Minibinder design against a Chitinophaga YCII-related protein

The site on this YCII-related domain-containing protein from Chitinophaga poses a problem of mixed chemistry. Its strands and neighboring loops present nonpolar side chains close to charged ones, and covering either kind displaces water, at very different costs. The starting binder was a 64-residue miniprotein with two helices.

Target sequence: MKHLLIALLLFAGTAKNTQHMKAFVVLVKVPLTYTTEQAKAVNPQWEKAIADWKASGHYITSFAYPGESKVIAQQAETKNPAHPEDSNVTTQQATIENLKQVSSILLRAENIDEATILAQSCPILKYGGSVEIREIPKGEPAIFPPLQ

Starting binder: EPFLTREQMAEQYRQEREVIQYFKNLVAEAESDGDEEALAELKEDLAHFQEIFRSFLRYVEAVQ

None of these binders was made or assayed, so all structures and binding effects are predictions. Each trial introduced mutations into the template, the best binder up to that point, and was compared with it.

Trial 1. Glu1Asp/Ala62Glu altered both ends of the binder. Glu1 had grazed target Lys40, while Ala62, in helix 2, had no regular partner. Predicted binding was essentially unchanged, and the template was kept. Neither new residue engaged the target, which probably explains the small effect, although the binder's Tyr22 lost a hydrogen bond and its Arg58 a salt bridge.

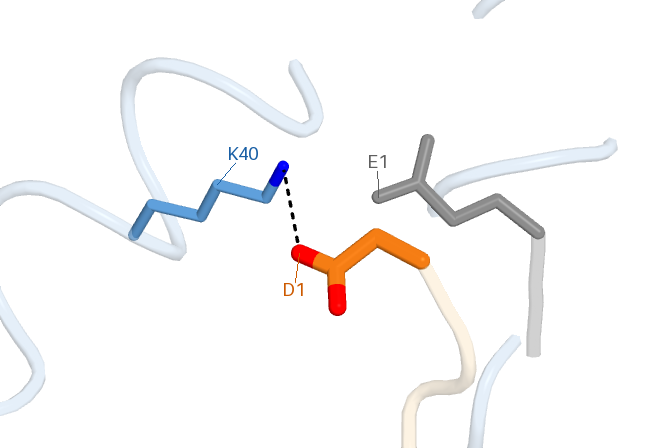
Glu1Asp near target Lys40, with the old side chain gray, the new one orange and target residues blue, as in all close-ups. Dashes in these pictures mark polar contacts in a single prediction; some don't hold up in repeat predictions, and the text doesn't count them.

Trial 2. Gln15His/Phe23Ile replaced helix 1 residues that lay against target Phe63 and Ile136, respectively. The result was a predicted loss. His15 kept its neighbor and also reached target Leu147 and Gln148, and Ile23 still met Ile136. However, binder Tyr22, His48 and Phe49 all gave up contacts, suggesting that the pair disturbed the seating of both helices.

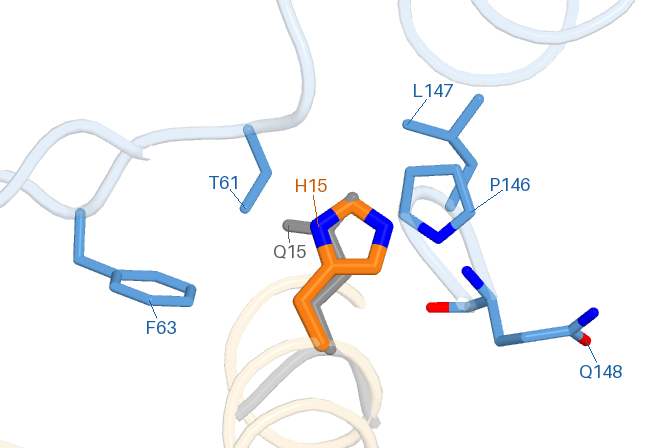
Gln15His with target Phe63, Leu147 and Gln148, the old binder superimposed on the new pose.

Trial 3. Leu4Met/Asp45Leu changed a loop residue with no lasting target contact and a helix 2 residue that formed a salt bridge with target Arg134. The pair gave a predicted gain and became the template. Met4 remained uninvolved, while Leu45 settled against Val25 on a target strand. Covering that nonpolar side chain with leucine may have been worth more than the ion pair, though the two mutations were not separated.

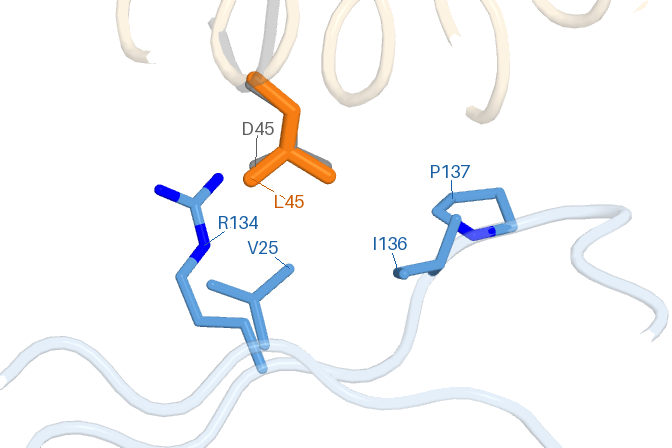
Asp45Leu beside target Val25 and Arg134.

Trial 4. In Phe23Trp/Glu41Thr, the original residues had rested on target Ile136 and Pro137, respectively. A large predicted loss followed. Both replacements kept those partners, and binder Val19 lost touch with target Leu106. The contacts explain little of so large a drop, but the bulkier indole may have fitted poorly, and threonine tends to weaken helices.

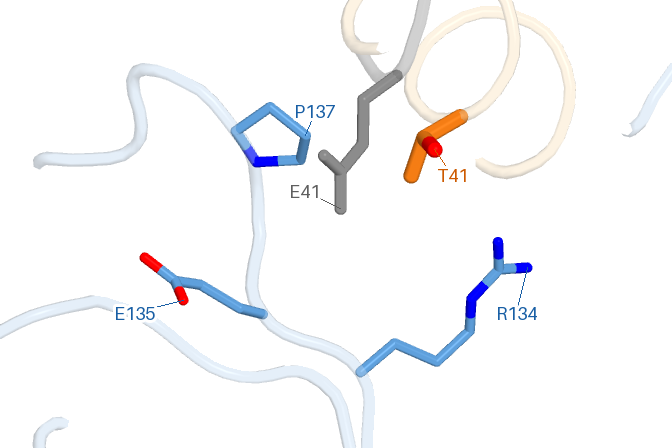
Glu41Thr near target Arg134, Glu135 and Pro137.

Trial 5. Glu44Gln/Leu45Asp removed the charge that paired with target Arg134 and the leucine that covered target Val25. This brought a predicted loss. Asp45 recovered its salt bridge to Arg134, Gln44 only brushed the arginine, and the contact from position 45 to Val25 disappeared. Together with trial 3, this suggested that the site preferred a charge at 44 and a nonpolar residue at 45.

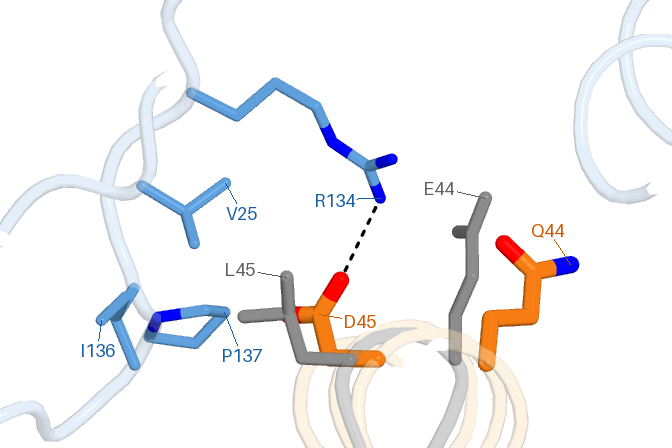
Glu44Gln and Leu45Asp with target Val25 and Arg134.

Trial 6. Gln12His/Glu16Pro changed two helix 1 residues that both leaned on target Phe63. The outcome was a predicted loss. Pro16 still touched the ring, but His12 only skimmed it and target Ser62. Proline lacks the amide hydrogen needed within a helix, so backbone strain was a plausible cause, as was the looser contact at position 12.

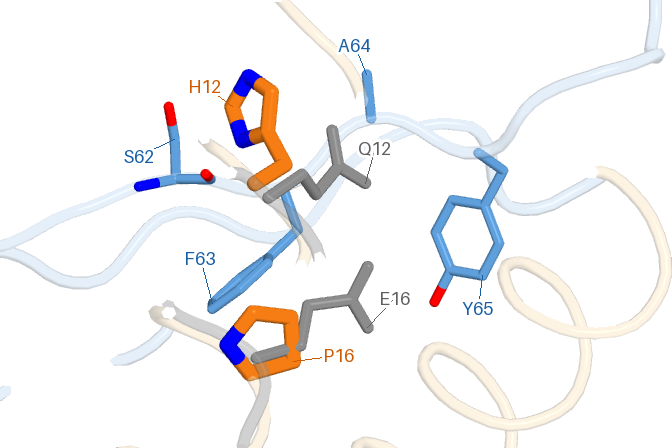
Gln12His and Glu16Pro beside target Ser62 and Phe63.

Trial 7. Phe3Gln/Arg58Leu involved an N-terminal loop residue and a helix 2 residue, neither of which held a consistent target contact in this template. There was no clear predicted change, and the template stayed. Gln3 and Leu58 also found no partners, so their altered chemistry presumably mattered little.

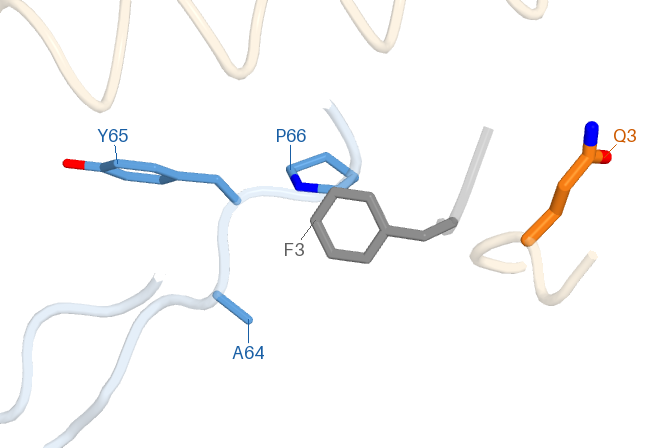
Phe3Gln near target Ala64, Tyr65 and Pro66.

Trial 8. Leu26Tyr/His48Asp altered both helices. Leu26 had lain along target Lys138, while His48 had covered target Leu27 and hydrogen-bonded to Ser104. The predicted loss was large. Tyr26 spread over the target loop from Ile136 to Pro141, bonding to the backbone of Gly139 and Glu140, as binder Tyr22 shifted away from Glu140 and Phe144. Asp48 traded the histidine's partners for a salt bridge with target Arg134. The new polar contacts apparently could not offset the displaced Tyr22, the lost strand contacts, or both.

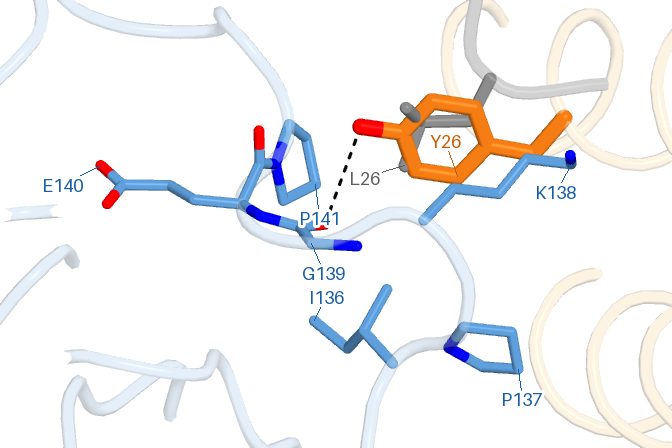
Leu26Tyr against the target loop from Ile136 to Pro141.

Trial 9. Ser55Gln lengthened a helix 2 side chain that had no persistent contact with the target. Predicted binding held level, and the mutation was not retained. Gln55 made no lasting contact either, consistent with one polar group replacing another in solvent.

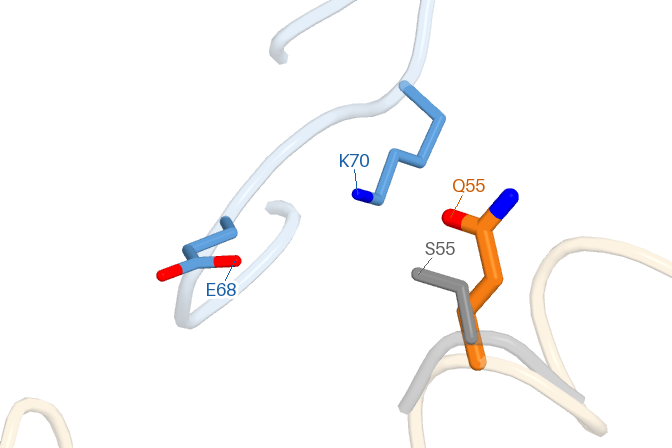
Ser55Gln near target Glu68 and Lys70.

Trial 10. Glu16Met/Glu18Lys replaced two helix 1 glutamates, the first lying against target Phe63 and the second against target Pro145. A predicted gain made this the new template. Met16 stayed on Phe63, while Lys18 was left without a regular partner. Methionine should suit an aromatic face better than a carboxylate does, but the binder also became less negative, and either effect could have contributed.

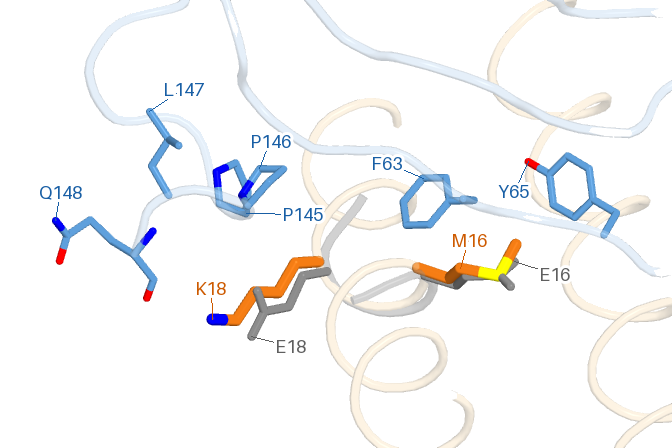
Glu16Met and Glu18Lys with target Phe63, Tyr65 and Pro145.

Trial 11. Ile52Gly removed a helix 2 side chain that had pressed against target Tyr65. The mutation produced a predicted gain and was carried forward. Gly52 only grazed Tyr65 and Gln101, but binder Met16 now reached Tyr65, Met4 met target Pro66, and the Glu1 backbone hydrogen-bonded to target Lys40. Binder Phe3 and Leu45 gave up some contacts. Glycine usually destabilizes a helix, so the benefit probably came from making room for a better fit around Tyr65.

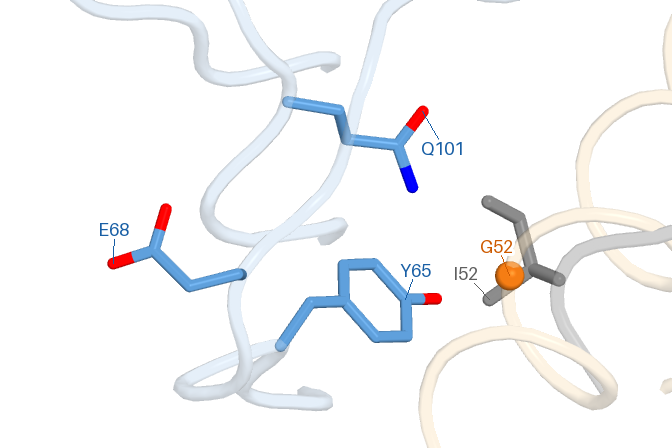
Ile52Gly beside target Tyr65 and Gln101.

Trial 12. Met16Gln/Glu29Lys changed the helix 1 residue spanning target Phe63 and Tyr65, along with one resting on target Lys138. The prediction showed neither gain nor loss, and the template was kept. Gln16 touched only Phe63, and Lys29 stayed against Lys138 despite their like charges. Unless the effects cancelled, position 16 did not require methionine and position 29 was indifferent to charge.

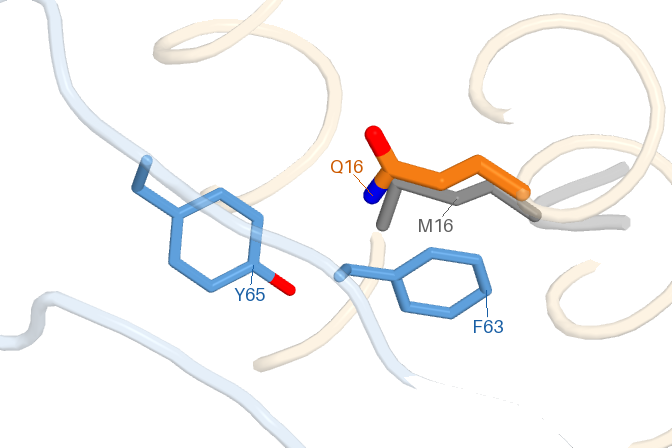
Met16Gln with target Phe63 and Tyr65.

Trial 13. Leu42Ile swapped isomers at a helix 2 position in contact with target Pro137. The variant was predicted to bind about as well as the template, which remained in place. Ile42 kept the proline contact amid small adjustments elsewhere, suggesting that either branching pattern could cover the ring.

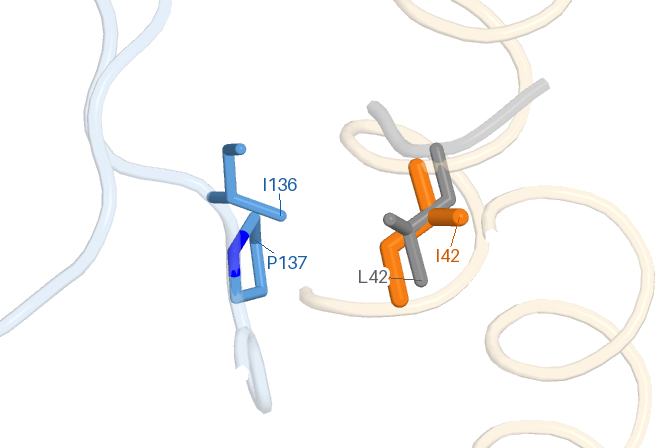
Leu42Ile beside target Ile136 and Pro137.

Trial 14. Leu42Lys/Tyr59Asn put polar residues at two helix 2 positions that had covered target Pro137 and Pro66, respectively. The pair caused a large predicted loss. Both prolines were still touched, but binder Glu29 and Ala30 parted from target Lys138, and Glu1 lost its bond to target Lys40. Lysine and asparagine probably made poorer covers for the nonpolar rings, although their separate shares were unknown.

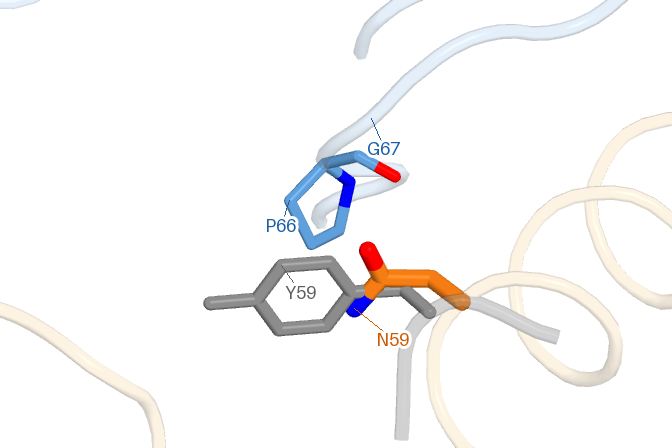
Tyr59Asn near target Pro66 and Gly67.

Trial 15. Gln12Leu/Phe49Glu changed both residues' polarity. Gln12 had touched target Phe63 and hydrogen-bonded to the Ala64 backbone, while Phe49 had sat on target Val25, Phe63 and Ser104. The model returned a large predicted loss. Leu12 kept the Phe63 contact but could not make the hydrogen bond, and Glu49 bonded to target Tyr65 and Ser104 in place of the aromatic packing. Burying a carboxylate in this largely nonpolar patch was a likely penalty, possibly compounded by the lost bond at 12.

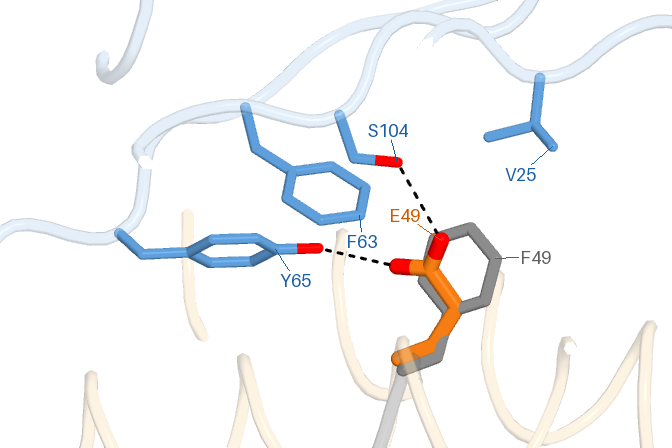
Phe49Glu among target Val25, Phe63, Tyr65 and Ser104.

Trial 16. Glu1Asp/Ser55Arg replaced the terminal residue whose backbone bonded to target Lys40 and a serine that now lightly touched target Tyr65. The pair was neutral in the prediction and was not adopted. Asp1 only brushed Lys40, while Arg55 lay against Tyr65 and hydrogen-bonded to the target backbone at Tyr65 and Gln101. Such bonds may have done little more than replace those to water.

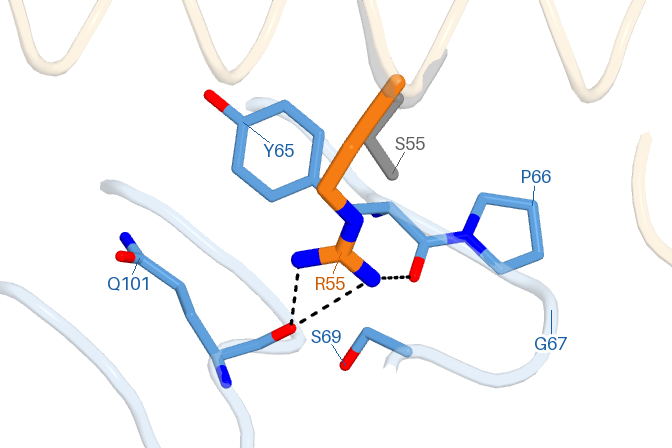
Ser55Arg with target Tyr65, Pro66 and Gln101.

Trial 17. Glu29Lys/Ser55Gln revisited the residues beside target Lys138 and Tyr65, respectively. Predicted binding was about the same, leaving the template unchanged. Lys29 remained against Lys138, and Gln55, unlike in trial 9, reached Tyr65 and formed backbone bonds like those of Arg55. Once more, extra polar contacts from position 55 seemed to add little.

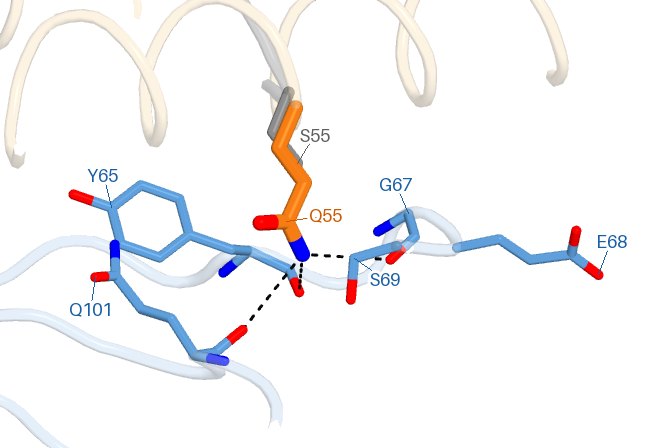
Ser55Gln with target Tyr65, Gly67 and Gln101.

The best design overall was the template from trial 11, carrying Leu4Met/Glu16Met/Glu18Lys/Asp45Leu/Ile52Gly. It showed a large predicted gain over the starting binder, and its interface was modelled with confidence.

Final binder: EPFMTREQMAEQYRQMRKVIQYFKNLVAEAESDGDEEALAELKELLAHFQEGFRSFLRYVEAVQ

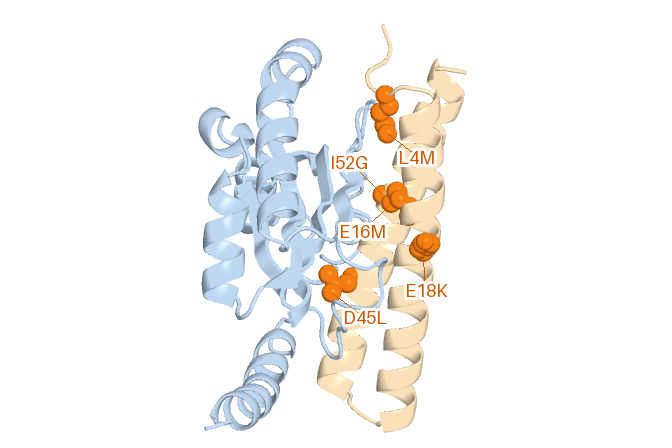
The final complex, with the target pale blue, the binder pale orange and the side chains that differ from the start as orange spheres.

Overall, the predictions favored nonpolar cover for the target's strands, with binder Phe49 on Val25, Phe63 and Ser104, and binder Val19 on Phe63 and Leu106. An uncharged residue at 16, methionine or glutamine, suited target Phe63, and glycine at 52 did better than isoleucine beside target Tyr65. Leucine appeared preferable to aspartate at 45, although it was not a regular contact in the final model. Along the target's loops, the favored designs kept Tyr22 and Phe23 on Ile136, leucine or isoleucine at 42 on Pro137, and Tyr59 on Pro66.

The polar contacts that persisted joined binder Gln12 to the target's Ala64 backbone, Tyr22 to the Glu140 backbone, His48 to Gln101, Glu44 to Arg134, and Asp33 and Asp35 to Lys138. Positions 1, 29 and 55 tolerated the substitutions tried. The predictions disfavored acids at 48 and 49, larger aromatics at 23 and 26, proline within helix 1, and lysine at 42 or asparagine at 59, though each was tried only alongside another mutation. Exchanging nonpolar packing on the strands for a new salt bridge or hydrogen bond was the recurring pattern to avoid.